The target is an Ivy family c-type lysozyme inhibitor from Enterobacteriaceae.

Target sequence: KEYLVGNLCKPHDCGNNFLIVAFSADKSQAWGVRVEVGDRPEAVDHPKKYAKYQWLGKPDEDMKALLKQQFENNPDWK

Starting binder sequence: GEEEEEKKLKFIADALKDWGGEEHPFAAIVIDPGGKKPIPIPLPKGLSPSEVIALIIAAAMAALEELEDEERAKPTFEFENEFVRMSFSFVRV

Predicted starting complex, target first:
């Protein structure tokens, strides 16, 4: 299956404020995850530990994996 | 239906509102087929953030649907202003 995937972030804060969206190829369905990392010194080296996730559009586990793949491949996401 | 389209636009529009981009004009979208040469496409002024996002999605879909199947995978579209950086691509699963 094929999805249109968008990666959106807040300029100058893209590591701490971003949104991944996915649309089905026929544009009938959409899912997403909004990710916010807490504003604290400990999060600089460990953003994953302080991240909050807001799942959008009720993605199933396969869709959650697709959405996470868009940002978890970054080695700084630890 | 209309509810499905509102759902697609709402969570992008909500993020843009939180990042301060609700009333700011978008200048252009950038189409970068296969990562070679960016092509800016100017956007009309006066559009709401939801209308701009709908145009970006429609332009991305239209541009990618004209590619041959072996070329469609993983093209990118990039856009940035002072309130949002975004990119779109197809992902095949």

All structures and binding changes described here are computed predictions, not experimental observations.

Q: What happens when the binder takes F to H at position 88, S to T at 89 and R to Q at 92?

A: The modelled interface deteriorates sharply, and no reliable complex emerges. All three sit in binder strand 4, where F88 lay against target L4 and G6. Polar histidine may suit that nonpolar spot poorly, but no substitution is isolated.

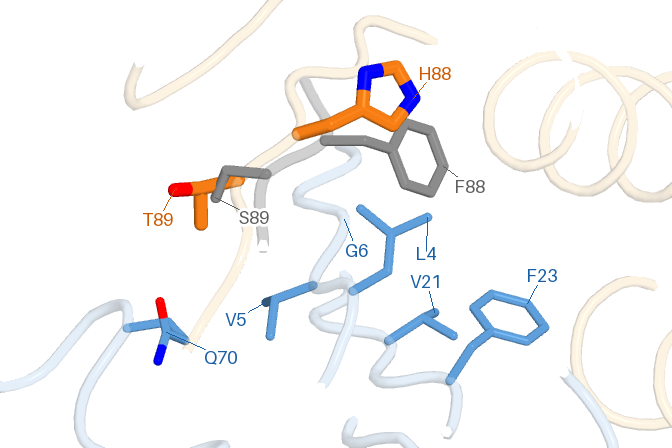
F to H at 88 and S to T at 89 near target L4, V5 and G6, with old side chains gray, new ones orange and target residues blue. The close-ups each come from a single predicted structure, whose polar contacts are dashed; a bond that most other predictions lack is treated as absent in the text.

Q: What about A to D at position 15, S to Y at 87 and F to I at 88?

A: Predicted binding is far weaker, again without a dependable pose. Aspartate brings charge to binder helix 1 near target L19, and the aromatic ring beside target L4 is gone. Either could hurt, as could the bulky tyrosine.

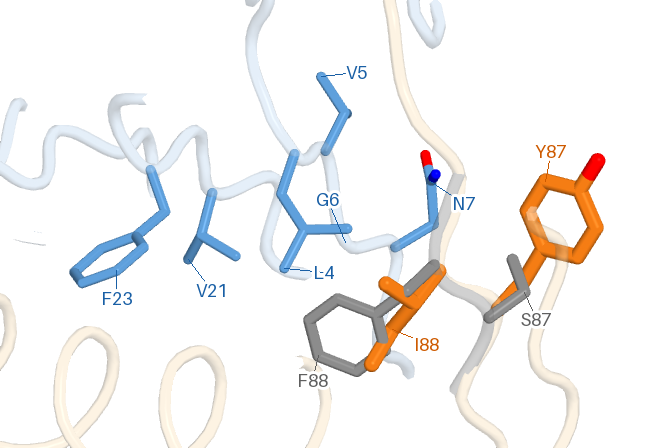
F to I at 88 and S to Y at 87, with target L4, G6 and N7.

Q: How do F to V at position 88 and S to Y at 89 fare?

A: They are level with the running best by the score, and are not kept. V88 only grazes target L4 and V5. Y89 retains the backbone hydrogen bond to target V5 and adds hydrogen bonds to target N7 and Q70, perhaps offsetting the lost ring.

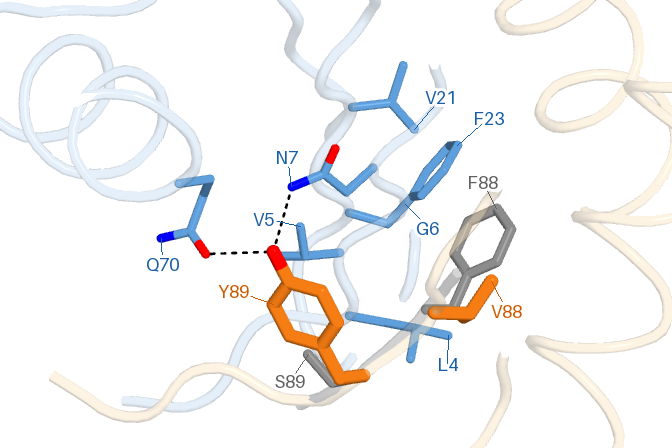
S to Y at 89 and F to V at 88, with target L4, V5, N7 and Q70.

Q: What follows from F to I at position 11, M to L at 86 and S to L at 87?

A: The variant is greatly inferior by the score. In binder helix 1, F11 covered target V21, A30, W31 and L56, whereas I11 reaches only L56. The two leucines preserve their predecessors' contacts, so the thinner helix packing is a possible cause.

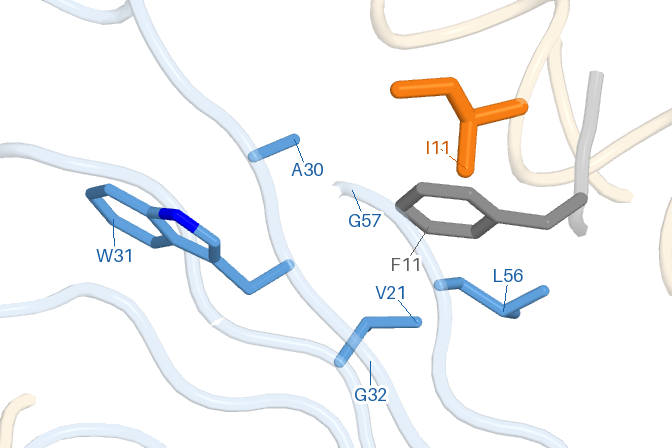
F to I at 11, with target V21, A30, W31 and L56.

Q: And D to S at position 18, F to L at 83 and R to T at 85?

A: The modelled interface deteriorates severely, leaving the binder's placement uncertain. Serine cannot replace binder D18's salt bridge to target R34, and binder R85 had rested on target C9. The blame cannot be apportioned.

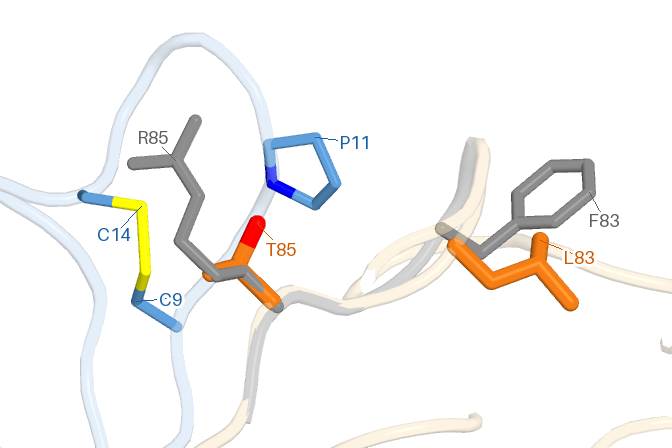
R to T at 85 and F to L at 83, with target C9, P11 and C14.

Q: What comes of K to V at position 8, F to I at 11 and S to N at 87?

A: Predicted binding is essentially unchanged, and the running best stands. I11 again reaches only target L56. However, where K8 met just target A30, V8 also meets V21, F23 and W31, suggesting that position 8 can cover this hydrophobic patch instead.

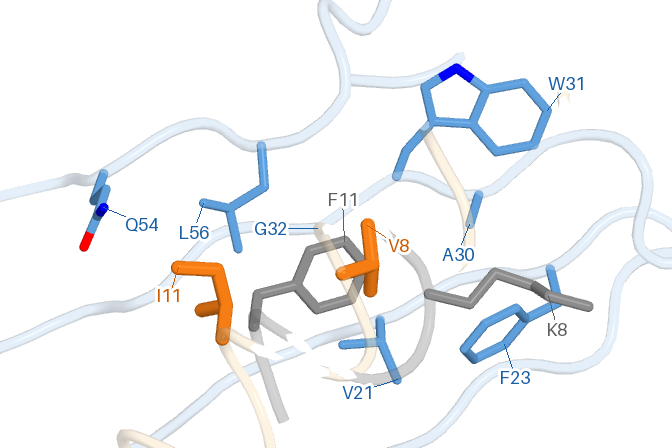
F to I at 11 and K to V at 8, with target V21, F23, A30, W31 and L56.

Q: What do K to E at position 37 and F to G at 83 do?

A: Predicted binding is weaker. Both lie in binder loops: position 37 has no lasting target contact either way, and F83 only brushed target C9, K10 and P11. Binder V84 loses target L8, so flexible glycine may loosen the start of strand 4.

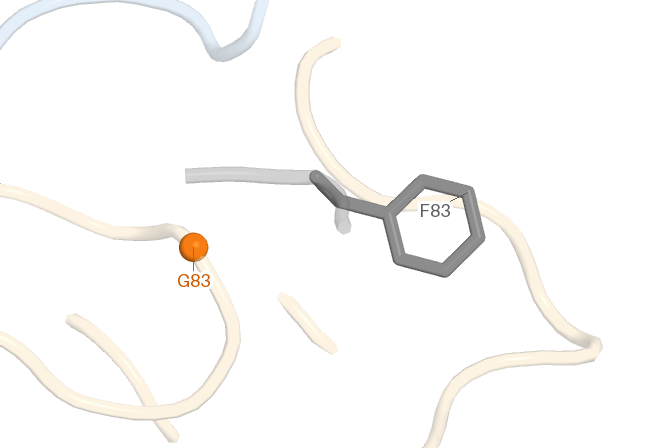
F to G at 83, with the old binder overlaid on the new pose and no target residue near enough to draw.

Q: How does the binder respond to E to S at position 80 and S to T at 89?

A: The modelled interface holds steady, and neither is adopted. Position 80, in binder strand 3, gives up only a glancing contact with target P11. T89 keeps the bond to target V5, which needs only backbone atoms.

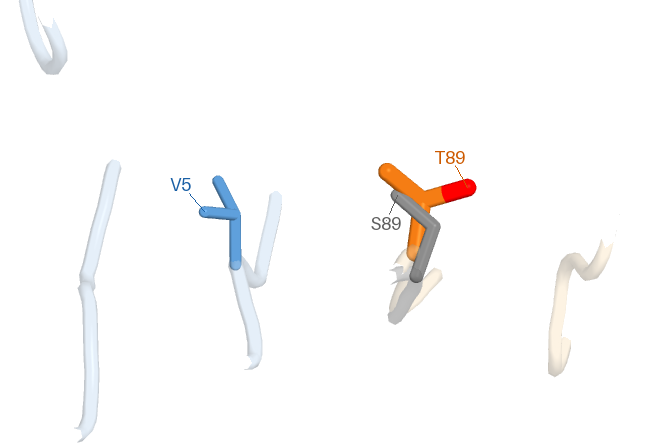
S to T at 89 beside target V5.

Q: What if F to G at position 83 accompanies S to T at 89?

A: This variant is inferior by the score. T89 still bonds to target V5, but binder A60 and V93 lose target L4 and L66, respectively. Threonine was just tolerated and both G83 variants declined, which points to the glycine.

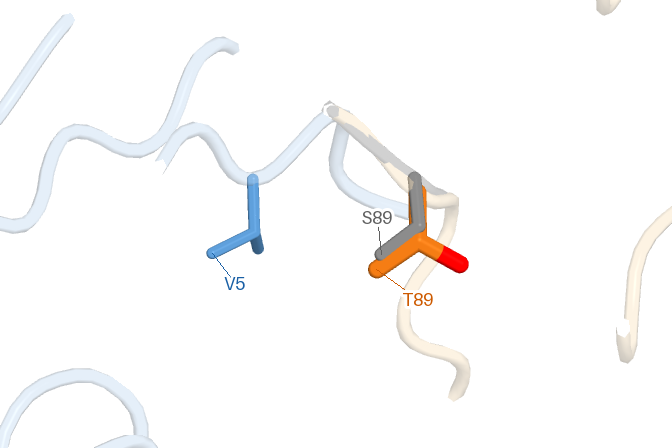
S to T at 89, shown with target V5.

Q: What results from A to V at position 15, F to K at 83 and S to T at 87?

A: The modelled interface deteriorates. V15 settles against target L19 and R34, which alanine scarcely reached, and T87 keeps the backbone bond to target N7. K83 only grazes target P11. The contacts do not explain the decline, though F83 is again missing.

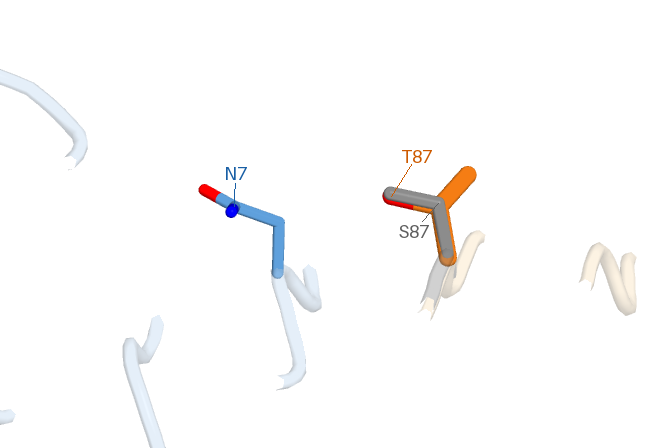
S to T at 87 beside target N7.

Q: What about R to W at position 85 and F to K at 90?

A: Predicted binding is much weaker, with no trustworthy pose. Binder F90 lay against target Y3 and L4, where a charged lysine plausibly fits badly. Tryptophan might also crowd target C9.

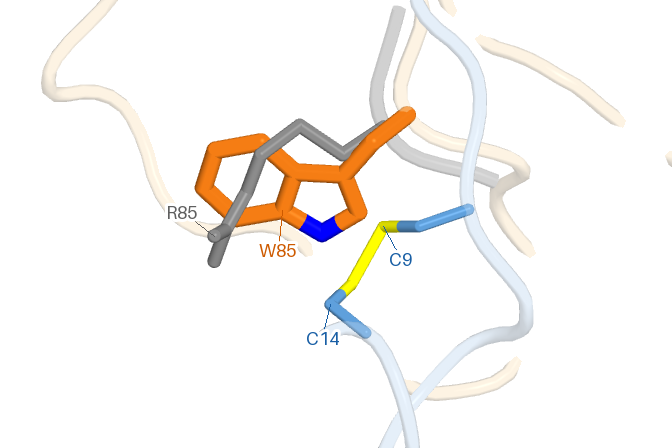
R to W at 85, with target C9 and C14.

Q: How do A to L at position 15 and R to K at 72 perform?

A: They tie with the running best by the score and are left behind. L15 reaches target L56, and binder L16 gains target L19. Meanwhile, the salt bridges from binder position 72 to target E2 and binder D18 to target R34 vanish. Gains and losses may cancel.

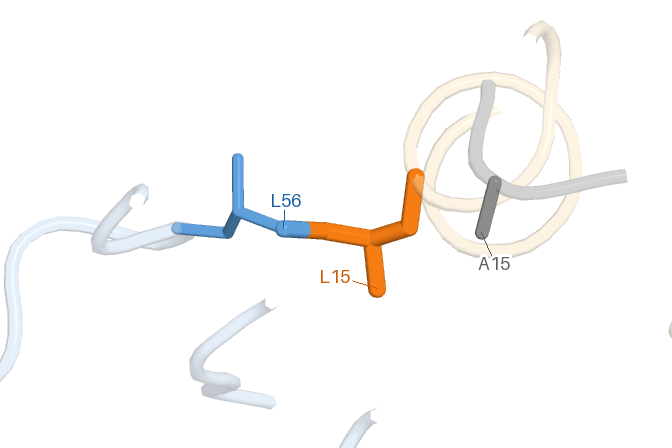
A to L at 15 near target L56, with the old binder overlaid on the new pose.

Q: What happens with F to Y at position 11, A to I at 15 and V to Y at 93?

A: The variant is far inferior by the score, and its pose is unresolved. All three side chains grow. Crowding is conceivable, either under helix 1 or where binder V93 met target Y3 and L66.

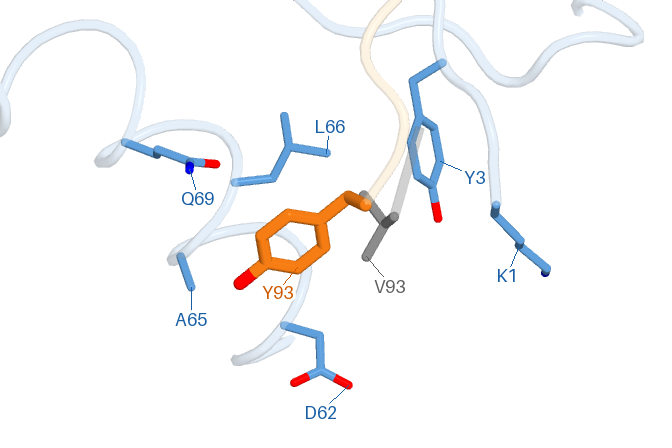
V to Y at 93, with target K1, Y3 and L66.

Q: What follows from K to M at position 8, A to V at 15 and S to T at 87?

A: Predicted binding is stronger, and this becomes the running best. Flexible, nonpolar M8 spreads over target V21, F23, A30, W31 and L56, while binder F11 moves toward target L19 and Q54. V15 again meets target L19 and R34, and T87 still bonds to target N7. Those two earlier lost alongside K83, so gaining M8, retaining F83 or both probably make the difference.

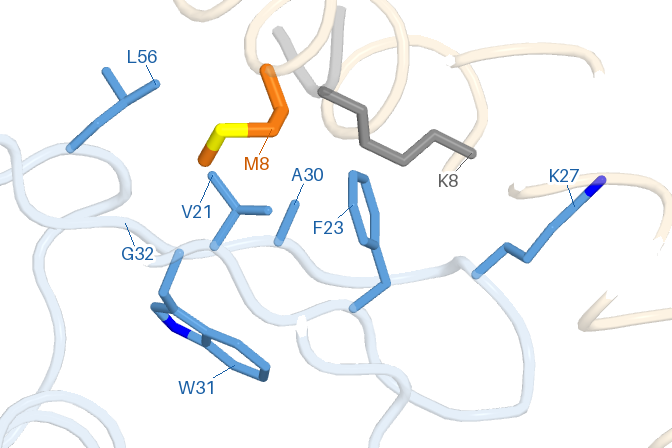
K to M at 8, with target V21, F23, A30, W31 and L56.

Q: On this background, what do E to K at position 4 and S to T at 89 do?

A: The modelled interface is about as good as before, so neither is retained. Position 4, in binder helix 1, only skims target A30 with either charge. T89 preserves the backbone bond to target V5.

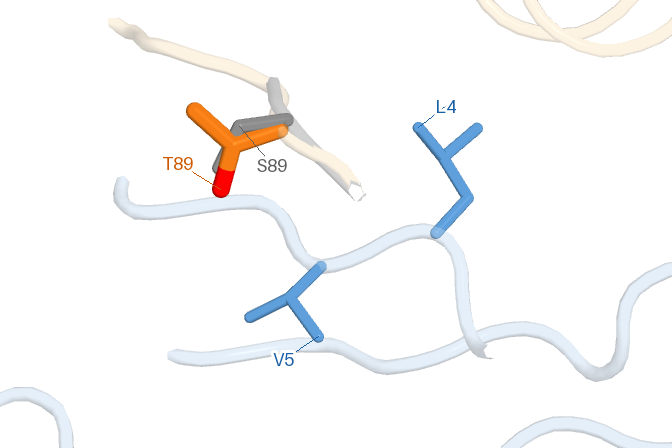
S to T at 89, with target L4 and V5.

Q: And G to S at position 1, E to S at 80 and R to Q at 85?

A: Predicted binding hardly moves, and the running best stays. S1 keeps the backbone bond to target S28, and S80 makes no lasting contact. Q85 holds target C9 as arginine did, so positive charge seems dispensable there.

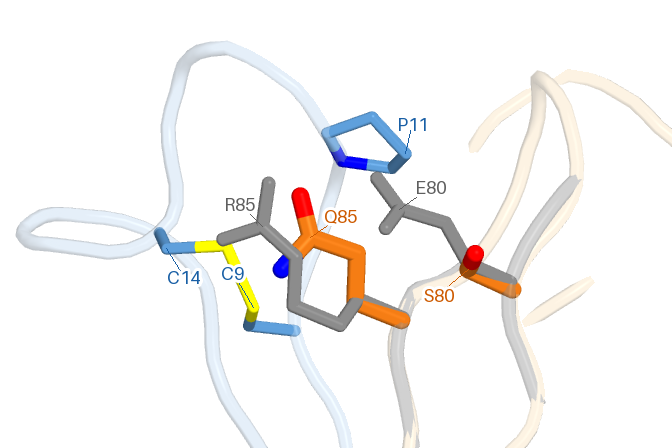
R to Q at 85 and E to S at 80, with target C9, P11 and C14.

Q: What comes of R to M at position 85 and F to Q at 88?

A: The modelled interface deteriorates heavily. M85 keeps target C9 and adds P11. Binder F88 had covered target L4, G6 and V21, but polar Q88 makes only faint contacts, making it the likelier cause.

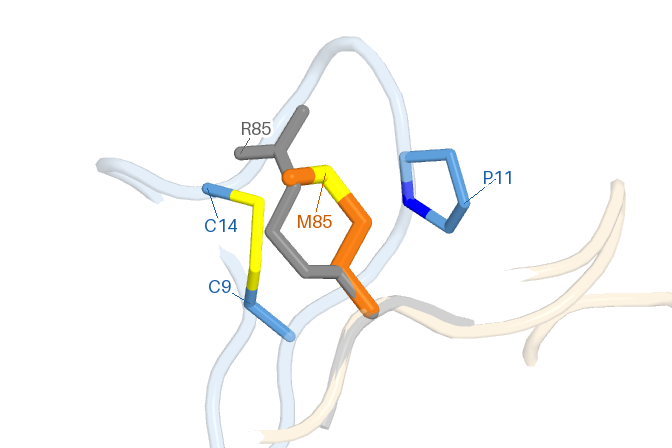
R to M at 85, with target C9, P11 and C14.

Q: How about E to R at position 5, E to K at 80 and V to S at 91?

A: The variant is comparable by the score and is set aside. R5 gives up a salt bridge to target K27 but reaches target F23, while K80 has no stable contact. S91 loses side-chain contact with target V5 yet keeps its backbone bond to target Y3.

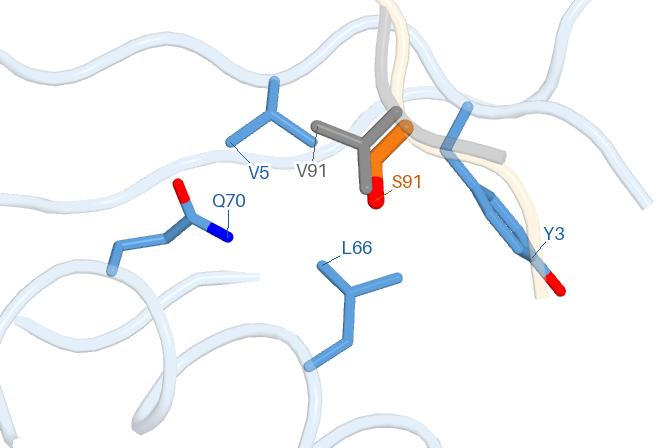
V to S at 91, with target Y3, V5 and L66.

Q: What happens with F to A at position 11 and V to N at 93?

A: The variant is superior by the score, and both substitutions are kept. Binder F11 lay against target L19, R34, Q54 and L56, whereas A11 only brushes L56. N93 preserves valine's contacts with target K1, Y3 and L66, and binder E5 gains target F23. The contacts leave the improvement largely unexplained, though with M8 covering the patch, a smaller neighbor may let the helix sit more comfortably.

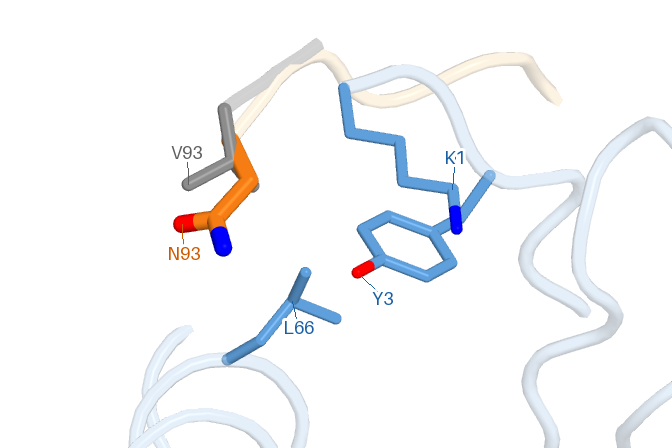
V to N at 93, with target K1, Y3 and L66.

The best design overall carries M8, A11, V15, T87 and N93, and its predicted binding is far stronger than that of the starting binder.

Final sequence: GEEEEEKMLKAIADVLKDWGGEEHPFAAIVIDPGGKKPIPIPLPKGLSPSEVIALIIAAAMAALEELEDEERAKPTFEFENEFVRMTFSFVRN

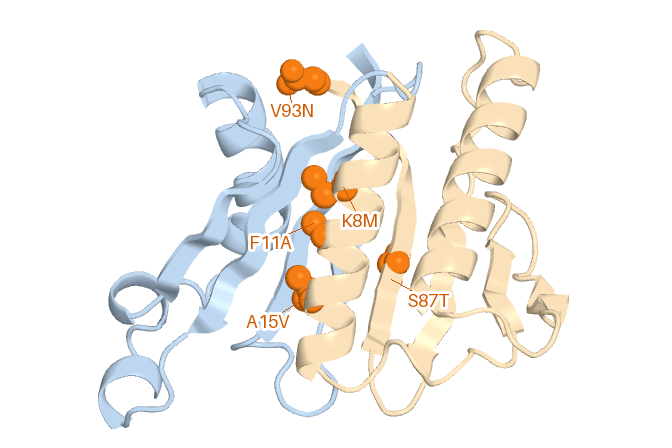
The whole final complex, with the target pale blue, the binder pale orange and side chains that differ from the start as orange spheres.

The predictions favor a binder strand whose odd positions from 85 to 93 hydrogen-bond to the target backbone from C9 to K1. These positions accept several side chains, including polar ones. Between them, the favored residues are hydrophobic: M86 on target L8, and F88 and F90 around target L4, which binder I57, A60 and M61 also cover.

On helix 1, the predictions favor a flexible nonpolar residue at 8 for the patch around target V21, F23 and W31, with alanine sufficient at 11 once M8 is present. The best design also has valine at 15 against target L19, an acid at 18 for target R34, and W19 against target L8 and F18.

Avoid polar or charged residues at 88 and 90, and replacement of F83 despite its light contact. Each appeared only in variants with weaker predicted binding, although always alongside other substitutions.